The binder covers a surface of its target, an archaeal peptidase S26 domain-containing protein, where isoleucine-rich strands lie among more polar loops. It is a 65-residue minibinder that rests its third helix on this surface and extends its C-terminal tail along the strands.

Target sequence: MSLGFVLVEYMSTIPIRINGDSMWPTFRDGDIIECQTYVGQIVNIGDIIVFPRPNLSNSILVKRVISINNDQCIVEGDNPDPNASTDSHNFGPINISSIIAIRHTDNPV

Starting binder sequence: PMTEEERLTQQAEAAYEAGDEEAFERTAEQLRELLGEDDAEVVLQKVRIAVKKALGKPYELKNNQ

The predicted pose of the binder on its target:
Amino acid sequence: MSLGFVLVEYMSTIPIRINGDSMWPTFRDGDIIECQTYVGQIVNIGDIIVFPRPNLSNSILVKRVISINNDQCIVEGDNPDPNASTDSHNFGPINISSIIAIRHTDNPV
Amino acid sequence: PMTEEERLTQQAEAAYEAGDEEAFERTAEQLRELLGEDDAEVVLQKVRIAVKKALGKPYELKNNQ
Repeated sequence: MSLGFVLVEYMSTIPIRINGDSMWPTFRDGDIIECQTYVGQIVNIGDIIVFPRPNLSNSILVKRVISINNDQCIVEGDNPDPNASTDSHNFGPINISSIIAIRHTDNPV
Repeated sequence: PMTEEERLTQQAEAAYEAGDEEAFERTAEQLRELLGEDDAEVVLQKVRIAVKKALGKPYELKNNQ
């Protein structure tokens, strides 16, 4: 019952409300974006991920994947103002296992 | 067979959906003891996301700087 409930949600998109300006101009404060629940999908450079801030797990962040090494990734906010984003410049790489939700880059090739 | 993690995850889902904060936090503490704080937090946030989706509500990010 609940297991089937959780499984269904993993396979669908989920609406997430953005708070703050770290992803400006891609996303703005109050935007609702569609993500997938993270269940082990391949993470690509350019994907947007939602994850608990390292060492401040009650702070849930949304950032872009800039690089991937083994089971870790470097993330940054899209906002060009260096003071607008708390990201891997501040806390280093994050573990891919900590990802809660993911939005794949849809770059037509 | 259902694992202890799966059982606690289902219990957290039911508590969160019902708005029973006390039951949710008791279950969350059990998950933290089973999995460790970091792994349990990932599970708990995925529970919150799944329940919000089922209720037709967006998941709210906090302190997103």

All structures and binding changes described here are computed, not measured. Each candidate adds mutations to the best design so far and is compared with it.

## Candidate 1: I49M+P58I

Binder Ile49, in the third helix, rests on target Ile14 and Ile100, while Pro58 in the tail meets target Pro15 and Arg17. In the prediction, the variant seems to bind less strongly than the starting design, which is kept. No reliable placement emerges, so contacts cannot explain the loss.

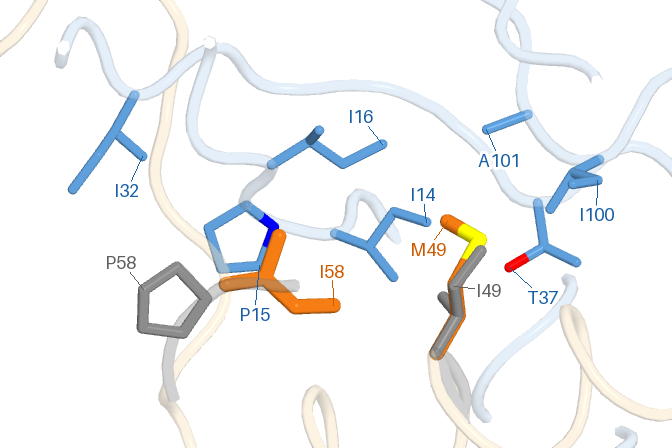
I49M+P58I laid onto the earlier pose, with old side chains gray, new ones orange and target residues, including Ile14, Pro15 and Ile100, blue. Dashes in these pictures mark polar contacts in a single prediction; the text follows the consensus of the predictions, so the two can differ.

## Candidate 2: I49M+K53V

The same methionine now accompanies a mutation of binder Lys53, which touches target Glu9 and Ile14 and hydrogen-bonds to the Thr13 backbone. Predicted binding is about steady, and neither mutation is kept. Met49 meets target Ile14 and Thr37, and Val53 target Ile14 and Pro15, but lost contacts elsewhere, with target Phe5 and Val6, may offset any gain.

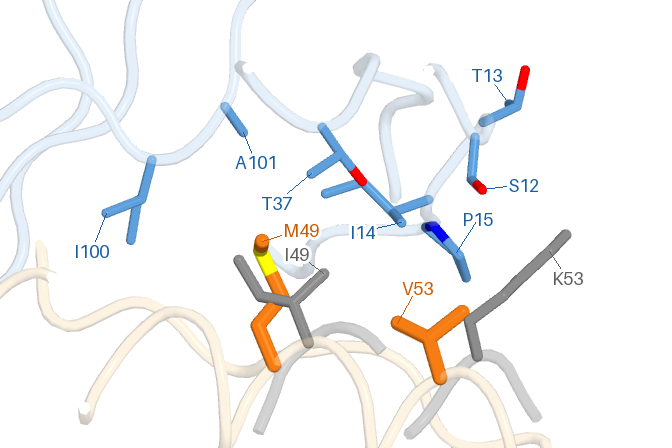
I49M+K53V beside target Ile14, Pro15 and Thr37.

## Candidate 3: Q45F+A54S

In the third helix, Gln45 lies against target Ile60 and Ile100, and Ala54 against target Phe5. The pair is detrimental to predicted binding and is dropped. With no dependable model of the complex, crowding by the phenyl ring is only a possible cause.

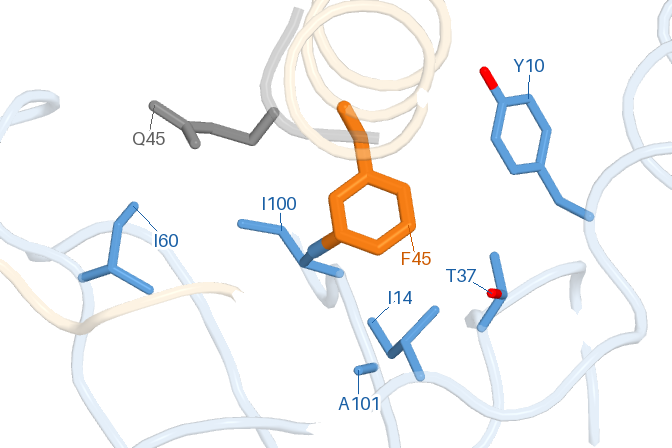
Q45F near target Ile60 and Ile100.

## Candidate 4: E13D+V51T

Glu13 in the binder's first helix touches target Val6, and Val51 in the third grazes target Phe5. Modelled engagement likely remains steady, and the starting design stays. Neither new residue holds a lasting contact, although binder Val42 gains one with target Pro52. The original contacts probably contribute little.

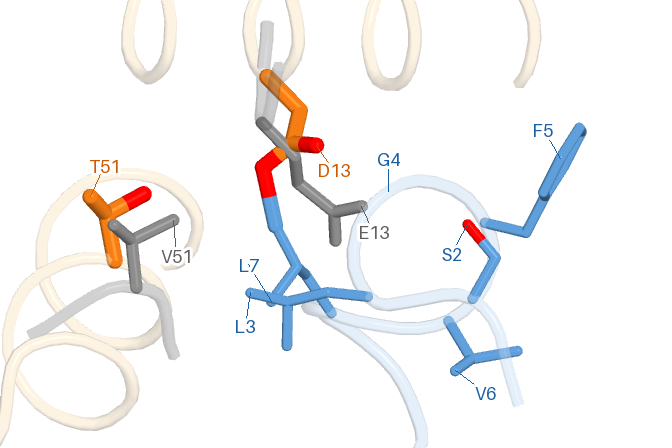
E13D+V51T near target Phe5 and Val6.

## Candidate 5: Q45E+K53V+P58I

These mutations replace binder Gln45, on target Ile60 and Ile100; Lys53, on target Glu9, Thr13 and Ile14; and Pro58, on target Pro15 and Arg17. The prediction is that they likely make a far tighter binder, and all three are carried forward.

Ile58 keeps the proline's partners and adds target Ile16 and Ile32, while Glu45 retains target Ile100 and Val53 target Ile14. Binder Thr9 and Ala50 now reach target Val8 and Leu7, respectively, and binder Asn63 hydrogen-bonds to the target's Asn58 backbone. Binder Ile49 leaves target Ile100, and Ala54 leaves target Phe5. Broader nonpolar packing may explain the gain, but K53V and P58I brought none in their earlier pairings, so no single mutation can take the credit.

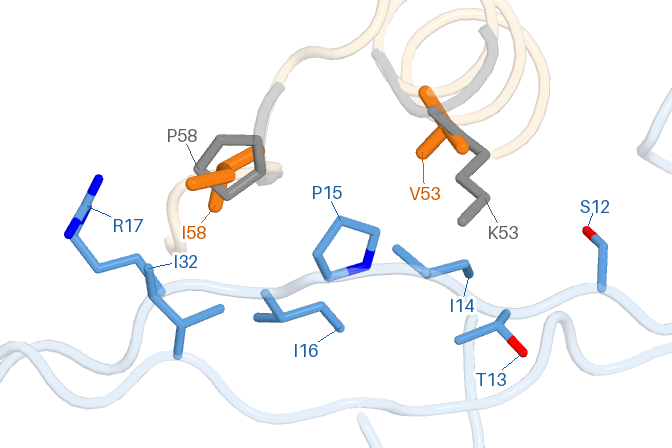
K53V+P58I beside target Ile14, Pro15, Ile16, Arg17 and Ile32.

## Candidate 6: Y59F+K62P

In the tail, Tyr59 pairs its backbone with target Pro15 and Arg17 and leans on Ile16, while Lys62 pairs with target Ile60. The predicted interaction is greatly weakened, and the pair is discarded. The variant has no trustworthy pose, but proline lacks an amide hydrogen and could disrupt the strand-like pairing.

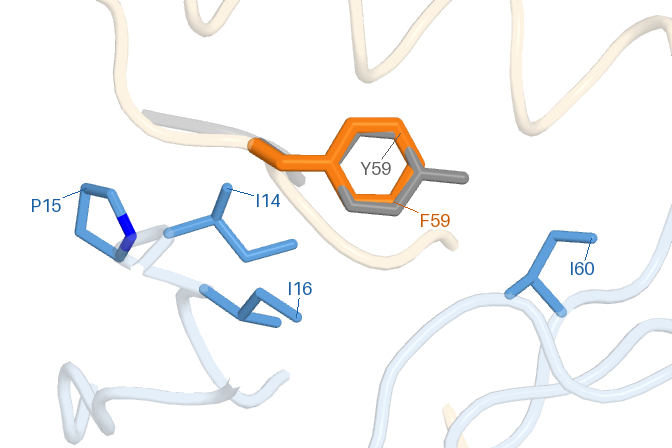
Y59F near target Pro15, Ile16 and Ile60.

## Candidate 7: K57R+Y59F+N63D

Binder Tyr59 changes again, now with Lys57, which brushes target Pro15, and Asn63, which hydrogen-bonds to target Asn58 and Ser59. As modelled, the variant seems to bind far less strongly and is set aside. Its placement is uncertain; losing the tyrosine hydroxyl or the asparagine's hydrogen-bond donor could be responsible.

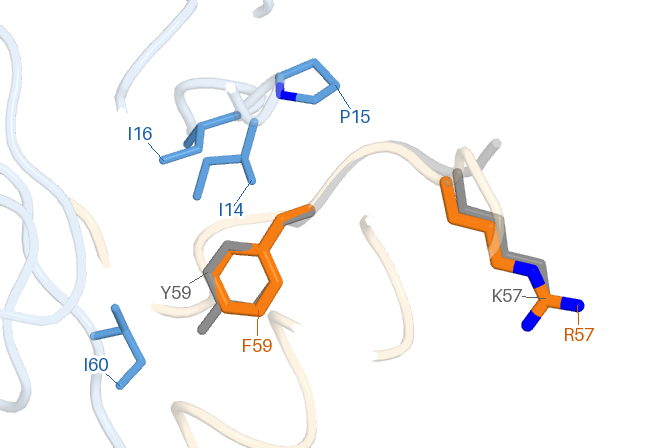
K57R+Y59F near target Ile14, Pro15 and Ile16.

## Candidate 8: Q10R+I49M

In the best design so far, first-helix Gln10 has no stable target contact, and Ile49 touches only target Ile14. Predicted binding is higher, and both mutations are kept. Arg10 finds no steady partner, whereas Met49 spans target Ile14, Thr37 and Ile100. The longer, flexible side chain plausibly fills this patch better, though its earlier results suggest that any benefit depends on the accompanying residues.

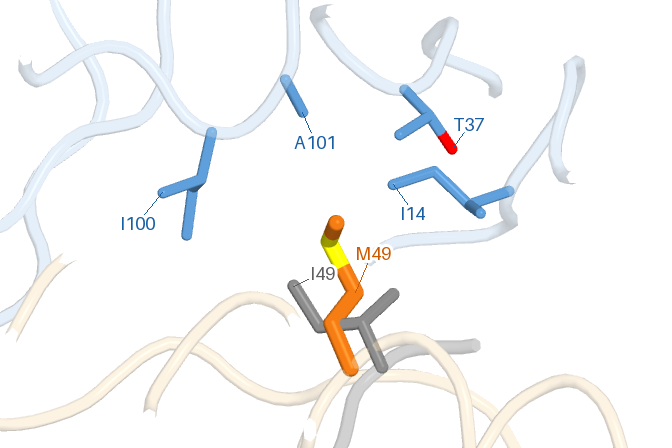
I49M among target Ile14, Thr37, Ile100 and Ala101.

## Candidate 9: E17K+E60R+L61F

First-helix Glu17 has no lasting contact. In the tail, Glu60 forms a salt bridge with target Arg17, and Leu61 nestles among target Ile16, Ile18 and Val62. The combination is strongly detrimental to computed binding and is dropped. No clear pose results; charge repulsion from target Arg17 and an oversized ring are both plausible causes.

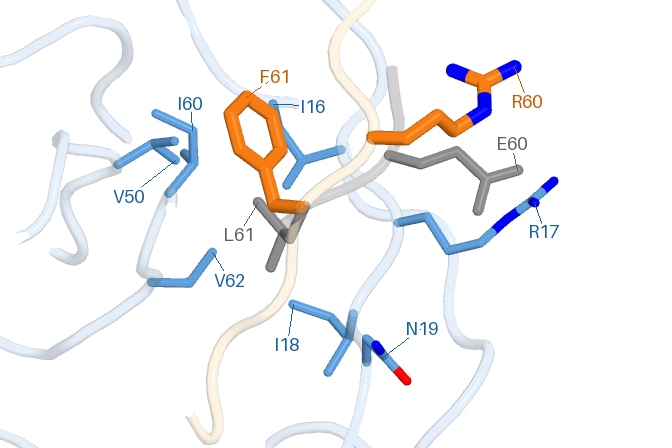
E60R+L61F near target Ile16, Arg17, Ile18 and Val62.

## Candidate 10: E41Q+L61Y

Third-helix Glu41 touches target Ser57, and binder Leu61 occupies the aliphatic cluster just described. Modelled engagement likely fades sharply, so neither mutation stays. The complex is poorly defined, but a second loss with an aromatic residue here hints that the cluster prefers leucine's size and shape.

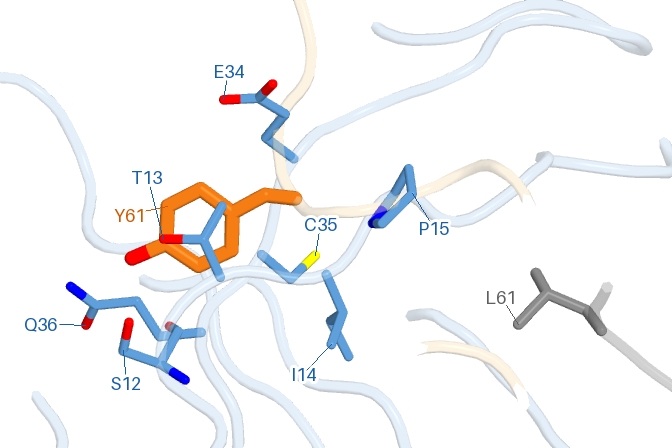
L61Y laid onto the earlier pose, with target Ile14, Pro15 and Glu34.

## Candidate 11: E17G+N64Y

Binder Glu17 has no steady partner, while Asn64, near the tail's end, hydrogen-bonds to the backbone of target Asn19 and Val62 and touches target Leu61. The pair is predicted to make a far looser binder and is rejected. No firm placement is found. Tyrosine probably cannot reproduce the amide's bonds, and glycine may destabilize the first helix.

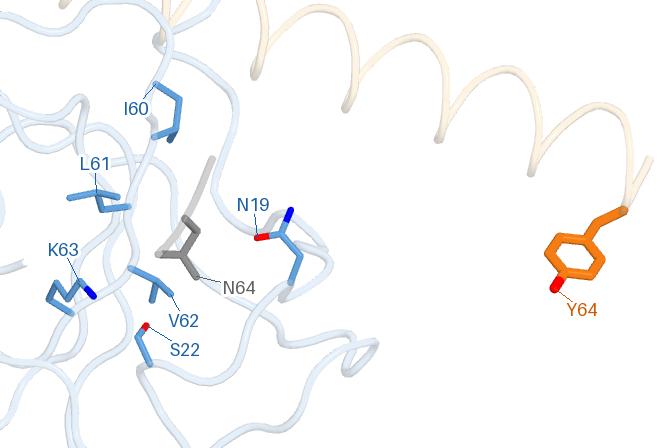
N64Y laid onto the earlier pose, near target Asn19, Leu61 and Val62.

## Candidate 12: A54T+K62M+N64M

Binder Ala54 now lacks a stable contact, Lys62 lies along target Ile60, and Asn64 bridges target Asn19 and Val62. The computed interaction is greatly weakened, and the mutations are dropped. The pose is unreliable, though removing the Asn64 amide is again a possible cause.

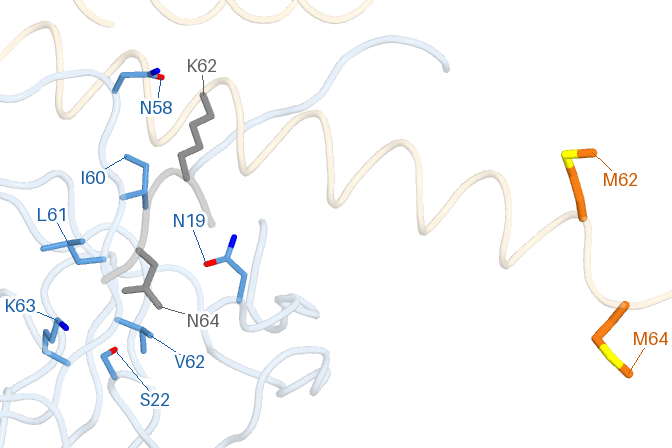
K62M+N64M laid onto the earlier pose, near target Asn19, Ile60 and Val62.

## Candidate 13: K46D+Y59F

Third-helix Lys46 lies across target Val8 and Ile100 and hydrogen-bonds to the Tyr38 backbone; binder Tyr59 now rests on target Ile100 as well as Ile16. In the prediction, the variant seems to bind far less strongly, and it is not kept. Its contacts are unresolved, but aspartate lacks lysine's reach and donor group, which may matter here.

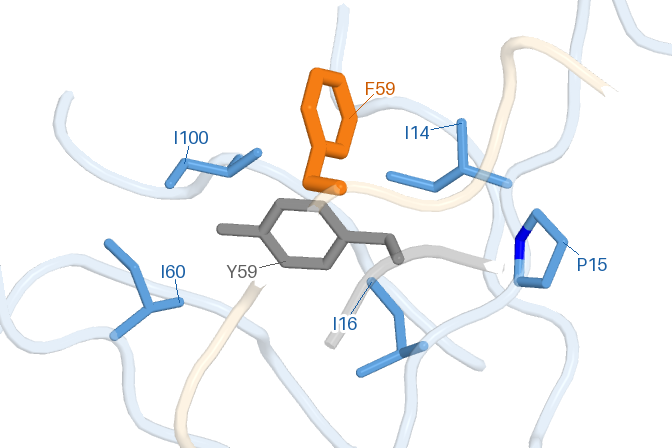
Y59F beside target Ile16, Ile60 and Ile100.

## Candidate 14: E45F+Y59F

Binder Glu45 touches target Ile60 and Ile100, sharing the latter with binder Tyr59. Predicted binding is much lower, with no settled pose, and the pair is discarded. Phenylalanine at either position has accompanied a loss every time, suggesting a poor fit, although neither mutation is tested alone.

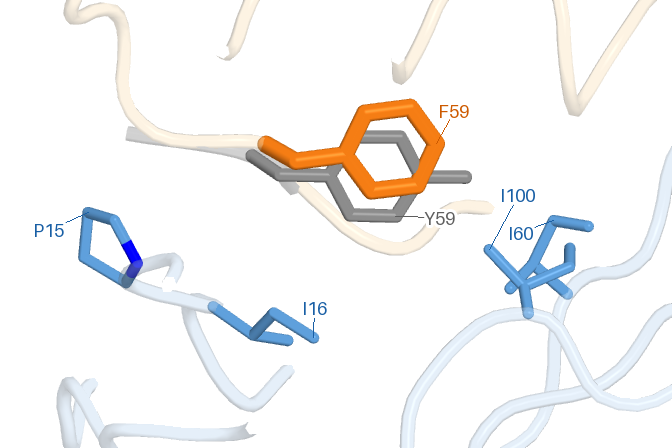
Y59F with target Pro15, Ile16, Ile60 and Ile100.

## Candidate 15: D38I+E41K+K46E

Along the third helix, Asp38 skims target Asn55, Glu41 meets target Ser57, and Lys46 contacts target Val8, Tyr38 and Ile100. The set is highly detrimental to predicted binding and is dropped. Without a credible pose the cause is unclear, though an acid again replaces Lys46 and cannot donate its hydrogen bond.

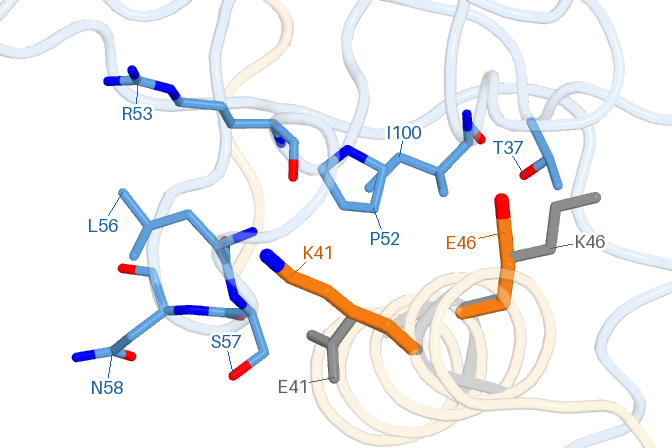
E41K+K46E laid onto the earlier pose, near target Ser57 and Ile100.

## Candidate 16: I58Q+L61E

Binder Ile58 covers target Pro15, Ile16, Arg17 and Ile32, and binder Leu61 covers target Ile16, Ile18 and Val62. Computed engagement likely fades steeply, and both original residues stay. The variant cannot be placed reliably; burying polar or charged groups against this largely nonpolar surface is probably costly.

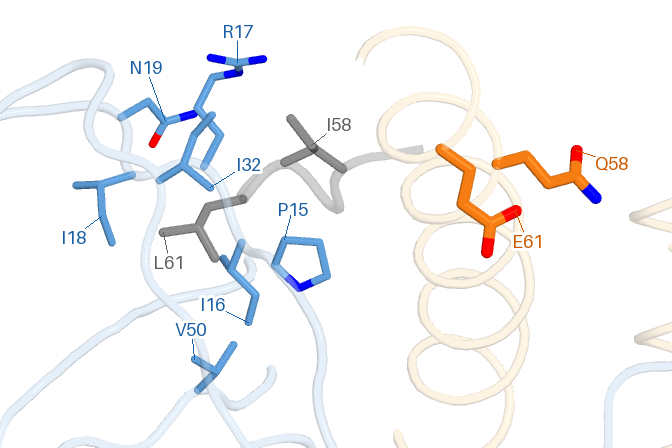
I58Q+L61E laid onto the earlier pose, near target Ile16, Ile18 and Ile32.

## Candidate 17: R10E+K62P+N63L

Binder Arg10 has no regular partner, Lys62 pairs with the backbone of target Ile60, and Asn63 bonds to target Asn58 and Ser59. The modelled interaction is severely weakened, and the set is rejected. The arrangement is uncertain, but proline and leucine could each remove a hydrogen bond that holds the tail.

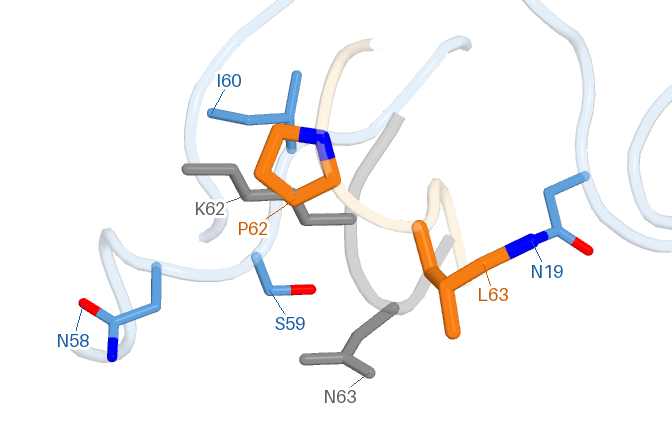
K62P+N63L near target Asn58, Ser59 and Ile60.

## Candidate 18: K52A+K57R

Third-helix Lys52 makes no lasting contact, and Lys57 in the tail only grazes target Pro15. By the prediction, the pair likely makes a tighter binder, and both mutations are kept. Ala52 just brushes target Ile14, and Arg57 target Ile14 and Pro15, which hardly explains the gain. Elsewhere, binder Arg10, Met49 and Val53 gain contacts with target Gly4, Ala101 and Ser12, respectively, while Glu41 leaves target Ser57, so the binder may settle slightly differently.

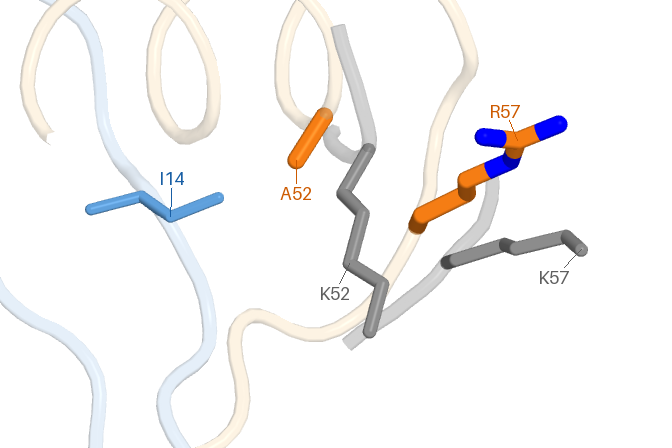
K52A+K57R beside target Ile14.

## What the target asks of a binder

Candidate 18 is the best design overall. It carries Q10R+Q45E+I49M+K52A+K53V+K57R+P58I and is predicted to bind far better than the start, with a confidently modelled interface.

Final binder sequence: PMTEEERLTRQAEAAYEAGDEEAFERTAEQLRELLGEDDAEVVLEKVRMAVAVALGRIYELKNNQ

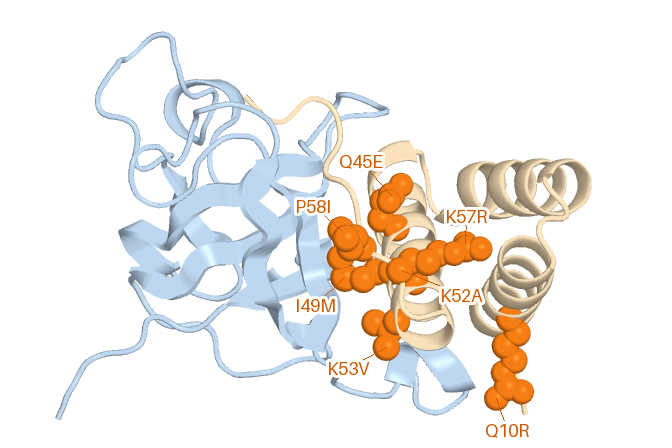
The final complex, with the target pale blue, the binder pale orange and side chains that differ from the start as orange spheres.

The predictions favor nonpolar side chains over the target's isoleucines: binder Met49 between target Ile14 and Ile100, Val53 on target Ile14, and Ile58 along target Pro15 to Arg17. Binder Glu45 and Lys46 add long side chains against target Ile100. The gains come in combinations, so individual contributions remain inferred.

They also favor leaving the binder's tail intact from Tyr59 to Gln65, with its backbone hydrogen bonds, tyrosine at 59, an acid at 60 for target Arg17, leucine at 61 and amides at 63 and 64. The changes to avoid, each seen only alongside other mutations, are phenylalanine at binder position 45 or 59, an acid at 46, charge reversal at 60, aromatic or acidic residues at 61, proline at 62, and replacement of either tail asparagine.